A tyrosine on one strand of the target, a PD-(D/E)XK nuclease family protein from Liberibacter, marked the spot where CDR1 and CDR2 of the starting nanobody met. Nearby phenylalanines and isoleucines extended the nonpolar surface.

Target: MFYKKHILVSGRIDQISISQKNIFIFEYKTHHHVPEEIECIPSSHIAQLSIYEKILKDSYPDKSLTCLLIYVSQPKIFIIPQDKLNKAFAEIETTIS

Starting nanobody: DVQLVESGGGLVHPGGSLRLSCAASGRTSSILLMGWFRQAPGKDREFVAAIIWSGGSTYYADSVQGRFTISRDNDKNSVYLQMNSLKPEDTAVYYCAALIVILGDDLVIVSTYWGRGTQVTVSS

Computed backbone of the complex, before any changes:
Amino acid sequence: MFYKKHILVSGRIDQISISQKNIFIFEYKTHHHVPEEIECIPSSHIAQLSIYEKILKDSYPDKSLTCLLIYVSQPKIFIIPQDKLNKAFAEIETTIS
Amino acid sequence: DVQLVESGGGLVHPGGSLRLSCAASGRTSSILLMGWFRQAPGKDREFVAAIIWSGGSTYYADSVQGRFTISRDNDKNSVYLQMNSLKPEDTAVYYCAALIVILGDDLVIVSTYWGRGTQVTVSS
Repeated sequence: MFYKKHILVSGRIDQISISQKNIFIFEYKTHHHVPEEIECIPSSHIAQLSIYEKILKDSYPDKSLTCLLIYVSQPKIFIIPQDKLNKAFAEIETTIS
Repeated sequence: DVQLVESGGGLVHPGGSLRLSCAASGRTSSILLMGWFRQAPGKDREFVAAIIWSGGSTYYADSVQGRFTISRDNDKNSVYLQMNSLKPEDTAVYYCAALIVILGDDLVIVSTYWGRGTQVTVSS
């Protein structure tokens, strides 16, 4: 339950780690085909992380945020680049507004 | 480095039970998750179960849900797989895996470690 008056978002972050300089957001996936490379990651998975990142960035503007997406069934981990998170969030804002 | 040693495999009749153990040694302080995977002859390795070290959340493949239980012992750096109601299709080499994530101020290091495997055979 967050953000702008006309945008109400509710979510639960799977795991978070906070240090002096960094925030790490962890999202675990079990049911999906495991992408071979970052370009194959479903847009909905990146969109979910972009929302979490935006919420935390507003609360902790002085910390660096890193989003980790873990597919437990290999296992395989992706660190989602900031440009992909920014693009995904902008698309959400356009759809909602 | 992390070393993983599986034990507890064997031959069992259908409907039987086995308990697998996996002991982790070495640089175990940064374990993000541990899990069990299996590979039958001529097939790809498949996910069985995983446990997230922080908070202890568990995940299971659909084919084992309700029959298998993953658990951990943090003091012994060990993970266990209780396998009940075993079926012939559970026959495989079972591998323990650990995903290690080291979080630094400017660095994230990710490594996956695998055990040598333990054979489980479910046969009449």

That tyrosine was Tyr28; numbering ran sequentially along each chain, without an antibody scheme. All structures and binding effects came from computed models of the complex, and none was measured. Every change was made in the binder, on the current lead.

## Step 1: Positions 57 and 107

Ser57Arg/Leu107Arg ranked higher than the start and became the current lead. In CDR2, Ser57 had lacked a stable partner, whereas the long, positive arginine formed a salt bridge with target Asp14. Binder position 107 made no lasting contact before or after, so the bridge was the likelier explanation, though it was not tested alone.

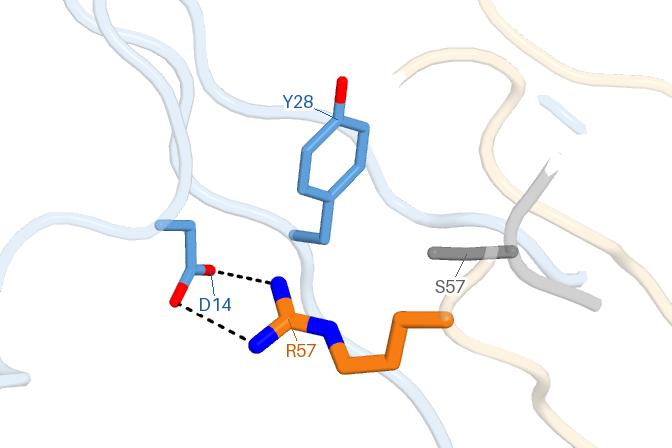
Ser57Arg beside target Asp14 and Tyr28, with the old side chain gray, the new one orange and target residues blue. Dashes in these pictures mark polar contacts in a single prediction; some don't hold up in repeat predictions, and the text doesn't count them.

## Step 2: Positions 57 and 105

With Arg57Ile/Asp105Gly, predicted affinity fell. Isoleucine could not pair with target Asp14, and glycine in CDR3 gave up the aspartate's hydrogen bonds to target Asn22. Either loss could have mattered.

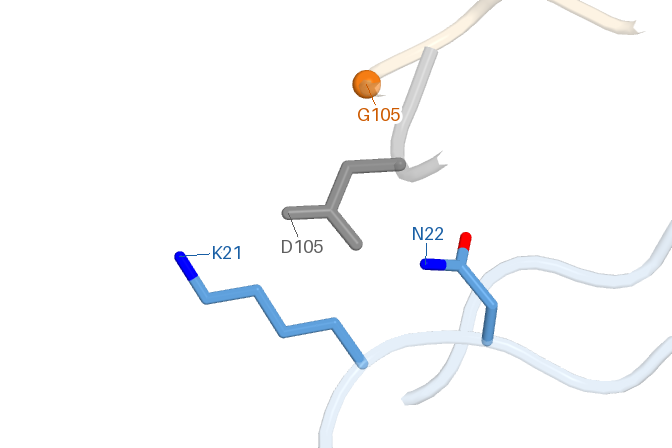
Asp105Gly near target Lys21 and Asn22.

## Step 3: Two CDR3 leucines

Leu99Asn/Leu103Ile ranked far lower. Binder Leu99 had rested on target Pro75, and Leu103 on target Phe24 and Phe26. The variant could not be placed reliably, so damage from added polarity or altered branching at these nonpolar contacts remained an inference.

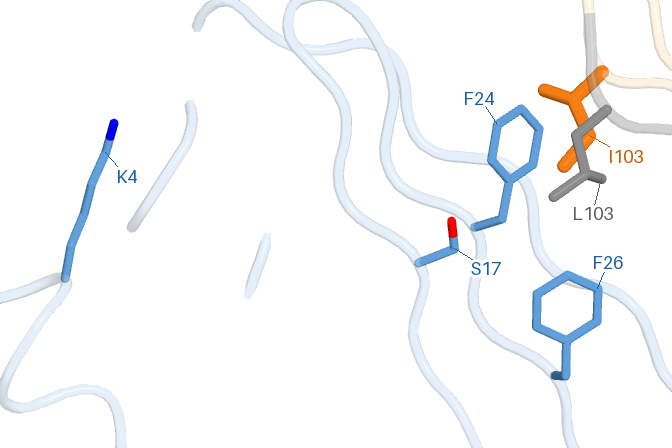
Leu103Ile with target Lys4, Ser17, Phe24 and Phe26.

## Step 4: Positions 52 and 57

Predicted affinity fell sharply with Ile52Met/Arg57Val. In the current lead, Ile52 lay against target Tyr28 and Arg57 paired with target Asp14. Valine had no charge to offer, but without a trustworthy model of the complex, the cause stayed uncertain.

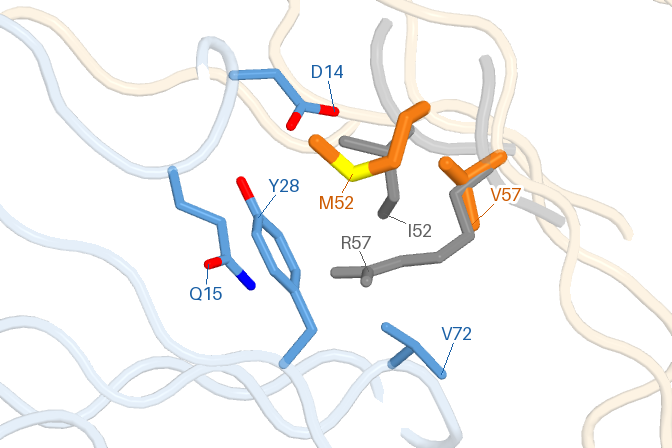
Ile52Met/Arg57Val among target Asp14, Gln15, Tyr28 and Val72.

## Step 5: Positions 57 and 104

Arg57His/Gly104Phe left predicted affinity about level and was not kept. Histidine lost the bridge to target Asp14, while the new phenylalanine only grazed target Phe24. The contacts showed no clear compensation, which suggested that the bridge was not indispensable.

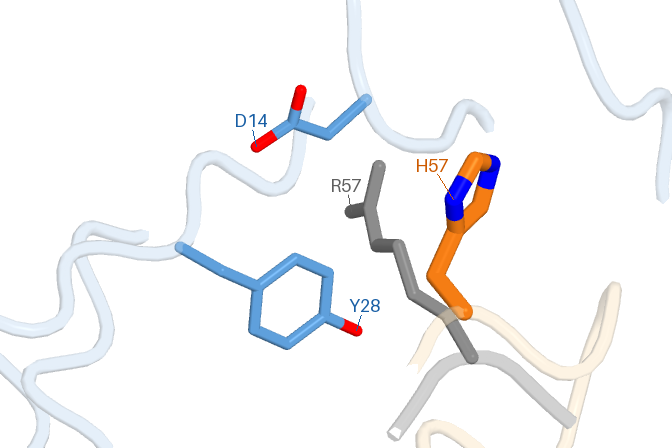
Arg57His beside target Asp14 and Tyr28.

## Step 6: Adjacent phenylalanines

Gly104Phe/Asp105Phe ranked lower. Neither ring did more than brush the target. The hydrogen bonds to target Asn22 disappeared, and binder Leu103 came away from target Phe26. Since Gly104Phe had also appeared in the neutral step 5, suspicion fell mainly on losing the aspartate.

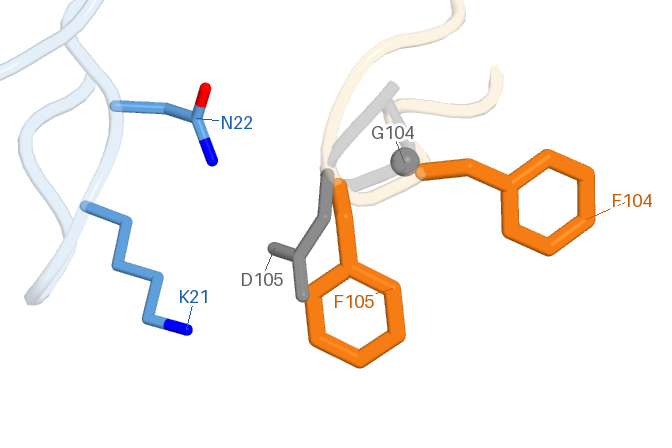
Gly104Phe/Asp105Phe near target Lys21 and Asn22.

## Step 7: Positions 54 and 99

Predicted affinity was lower for Ser54Gly/Leu99Phe. Glycine dropped a faint contact with target Gln15, while phenylalanine kept target Pro75 and also reached Ile70 and Ile77. The contacts did not readily explain the decline; a more flexible CDR2 or an awkwardly fitting ring was possible.

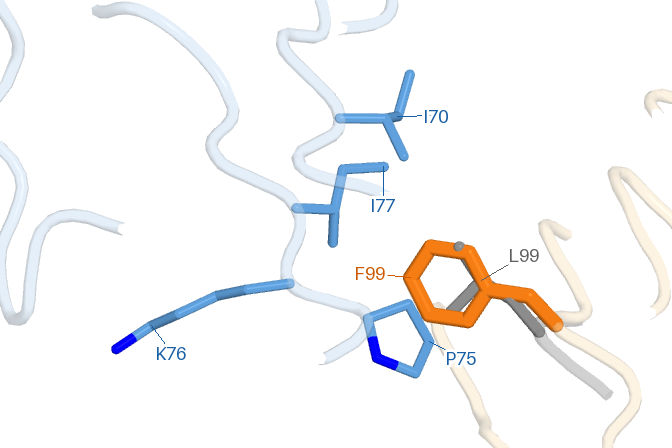
Leu99Phe with target Ile70, Pro75, Lys76 and Ile77.

## Step 8: Positions 54, 59 and 108

Ser54Arg/Tyr59Lys/Val108Leu ranked lower than the current lead. Arginine lay along target Gln15 and hydrogen-bonded to the backbone of target Ile16, and leucine added target Leu68. Lysine, however, kept only Thr30 of the tyrosine's target partners, losing Tyr28 and Val72. In CDR1, Leu33 gained target Val72 while Leu32 left target Ile70. No single change could be blamed.

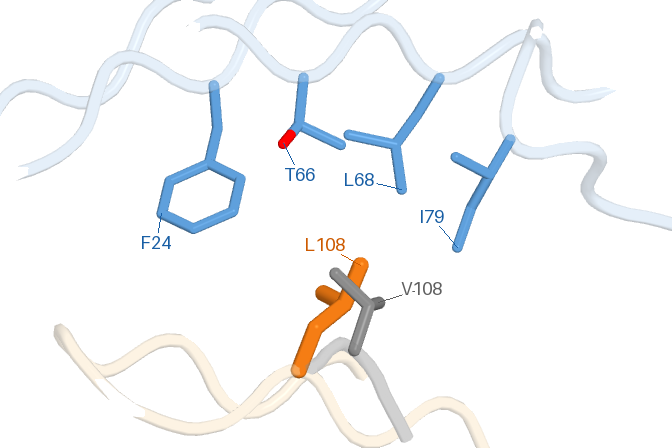
Val108Leu among target Phe24, Thr66, Leu68 and Ile79.

## Step 9: Positions 52, 108 and 110

With Ile52Leu/Val108Phe/Val110Phe, predicted affinity fell. Leucine stayed on target Tyr28, and the rings at 108 and 110 added target Thr66 and Leu68, respectively. Despite further gains nearby, binder Leu32 lost target Ile70, binder Phe37 lost target Pro75, and binder Asp105 lost a hydrogen bond to target Asn22. The extra bulk may have shifted how the nanobody sat.

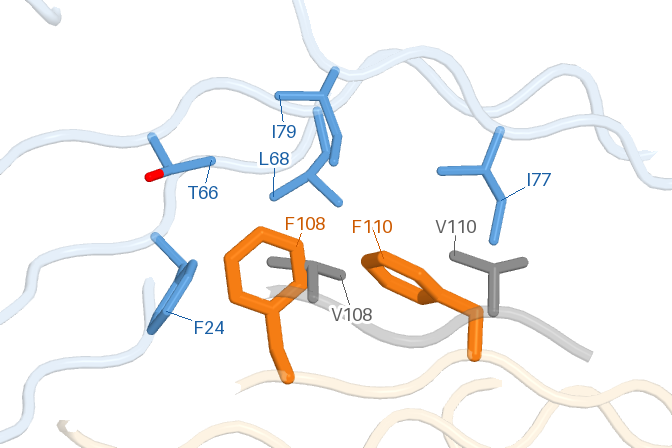
Val108Phe/Val110Phe with target Phe24, Thr66, Leu68, Ile77 and Ile79.

## Step 10: Positions 100 and 103

Ile100Ala/Leu103Pro ranked far lower, and no dependable binding arrangement emerged. Binder Ile100 had made no regular target contact but might have supported CDR3. Proline may have bent that loop and removed leucine's reach to target Phe24 and Phe26. As in step 3, replacing Leu103 accompanied a large decline.

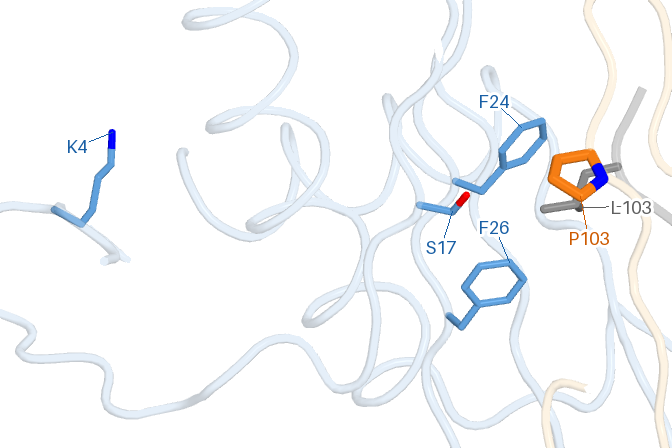
Leu103Pro with target Lys4, Ser17, Phe24 and Phe26.

## Step 11: Positions 32 and 108

For Leu32Trp/Val108Met, predicted affinity was lower. Tryptophan kept target Phe26 but traded Tyr28 and Ile70 for the polar Gln15, and methionine added target Leu68. Binder Leu33 and Leu99 took up the vacated contacts, while Asp105 lost a hydrogen bond to target Asn22. Larger side chains again seemed to rearrange the interface without improving it.

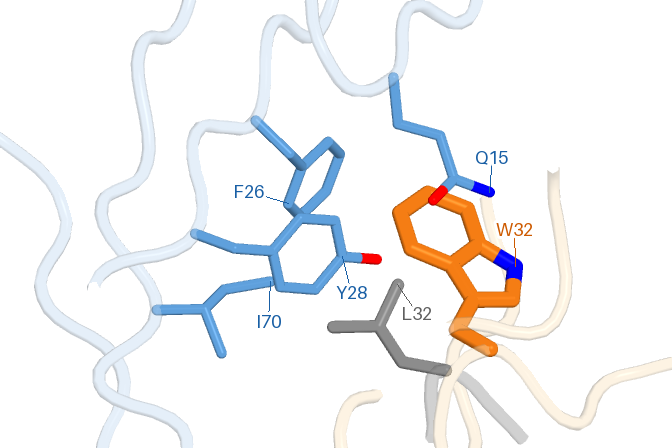
Leu32Trp among target Gln15, Phe26, Tyr28 and Ile70.

## Step 12: Positions 59 and 105

Tyr59Phe/Asp105His ranked lower. Phenylalanine preserved the tyrosine's contacts with target Tyr28, Thr30 and Val72, and binder Arg57 gained target Arg12. Histidine merely skimmed target Asn22, making the missing hydrogen bonds the more plausible cause.

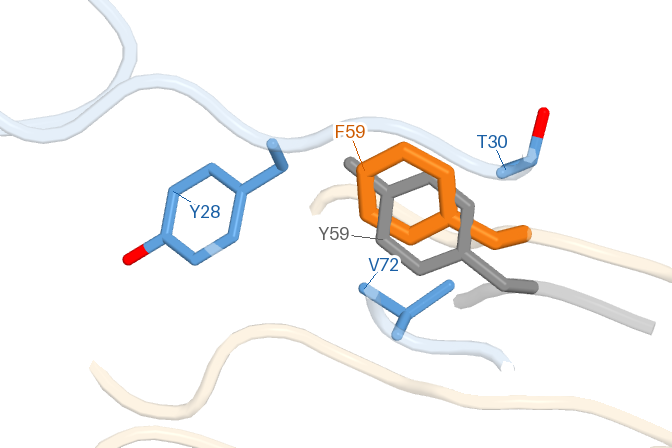
Tyr59Phe beside target Tyr28, Thr30 and Val72.

## Step 13: Positions 52 and 110

Predicted affinity rose with Ile52Lys/Val110Pro, which became the current lead. Lysine, a hydrocarbon stem with a charged tip, stayed against target Tyr28 while forming a salt bridge with target Asp14 and a hydrogen bond to its backbone. Proline retained valine's contact with target Ile77 and may have stiffened CDR3. Binder Leu33, Ser54 and Leu99 settled onto target Val72, Gln15 and Ile70, respectively, although binder Tyr59 left Tyr28. Either change could have driven the gain.

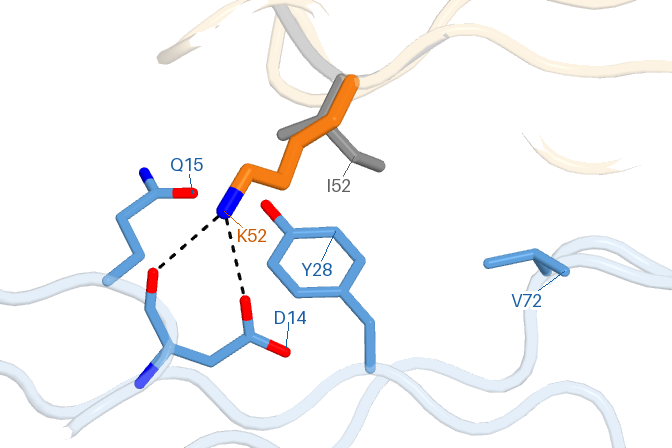
Ile52Lys with target Asp14, Gln15, Tyr28 and Val72.

## Step 14: Positions 52, 54 and 59

Lys52Ile/Ser54Ile/Tyr59Ser ranked higher and was carried forward. Restoring isoleucine at 52 exchanged the polar bonds to target Asp14 for packing across both Tyr28 and Val72. Binder Ile54 stayed on target Gln15, and Ser59 kept only target Thr30.

Binder Leu33 gained target Tyr28 and Pro75, and binder Ala50 gained Val72, while framework Phe47 and Trp114 left Val72 and Pro75, respectively. This nonpolar repacking may have outweighed the lost salt bridge, though the three changes were not separated.

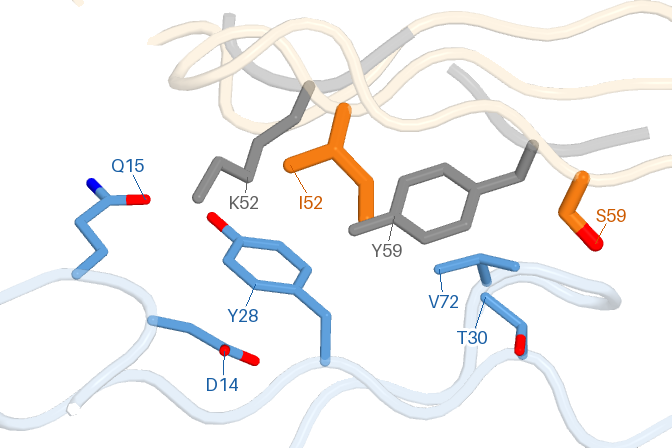
Lys52Ile/Tyr59Ser among target Asp14, Gln15, Tyr28, Thr30 and Val72.

## Step 15: Two arginines

Predicted affinity was far lower with Leu33Arg/Ser59Arg. Binder Leu33 had been seated among target Tyr28, Val72 and Pro75, with Ser59 against target Thr30. A charge in that nonpolar patch would probably have been costly, but no reliable structure was available to support the idea.

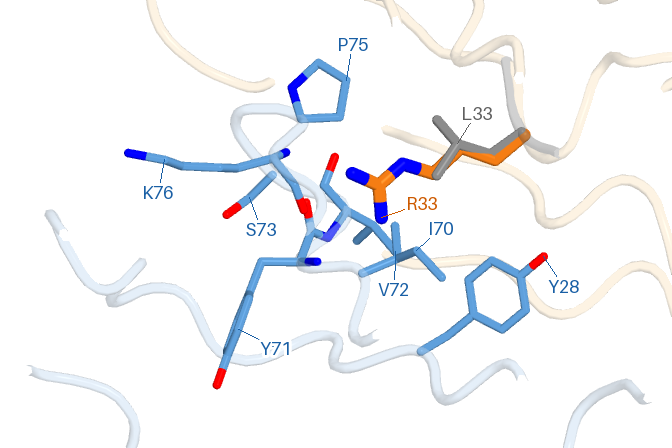
Leu33Arg, laid onto the earlier design's pose, with target Tyr28, Ile70, Val72, Pro75 and their neighbors.

## Step 16: Positions 52 and 105

Ile52Met/Asp105Asn ranked lower. Methionine held target Tyr28 but lost Val72. Asparagine, similar in shape to aspartate but uncharged, let go of target Lys21 and Asn22, hinting that negative charge mattered near that lysine. Binder Leu33, Ala50 and Val101 also lost target Pro75, Val72 and Phe26, respectively.

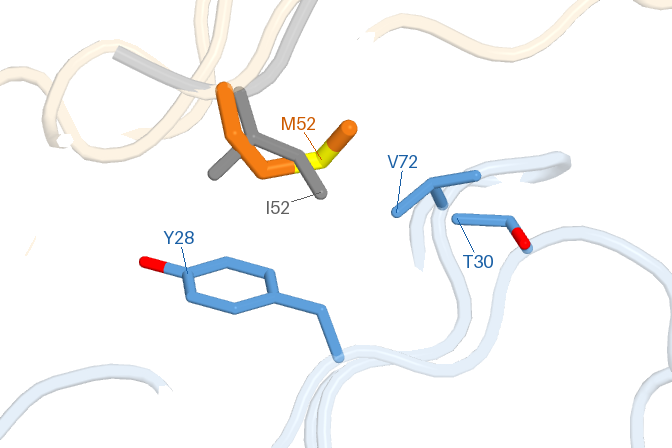
Ile52Met beside target Tyr28, Thr30 and Val72.

## What the predictions favored

The best design came from step 14: DVQLVESGGGLVHPGGSLRLSCAASGRTSSILLMGWFRQAPGKDREFVAAIIWIGGRTSYADSVQGRFTISRDNDKNSVYLQMNSLKPEDTAVYYCAALIVILGDDRVIPSTYWGRGTQVTVSS

It carried Ser54Ile/Ser57Arg/Tyr59Ser/Leu107Arg/Val110Pro, ranked far higher than the start and had a confidently predicted interface.

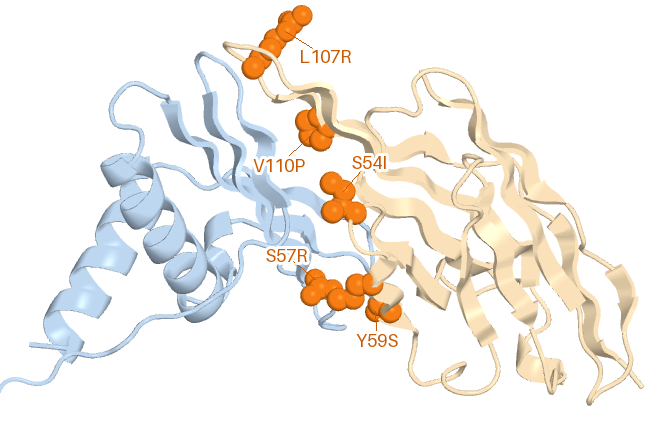
The whole final complex, with the target pale blue, the binder pale orange and side chains that differ from the start as orange spheres.

The predictions favored moderately sized aliphatic side chains over the target's nonpolar surface. Binder Leu32, Val101 and Leu103 covered target Phe26, while binder Leu103 and Val108 covered target Phe24. Binder Leu33 and Ile52 met target Tyr28 and Val72. Binder Leu99 and framework Phe37 rested on target Pro75, with the compact Pro110 on target Ile77.

The favored polar residues were binder Asp105, facing target Lys21 and Asn22, and, less decisively, binder Arg57, which paired with target Asp14 and bonded to the backbone of Tyr28. Binder position 59 did not require a ring.

The changes to avoid were replacing Leu103 or Asp105, putting charge at 33, and enlarging 32, 99 or 108, although each was seen only alongside other changes. Extra contacts from a bigger side chain did not reliably mean higher predicted affinity.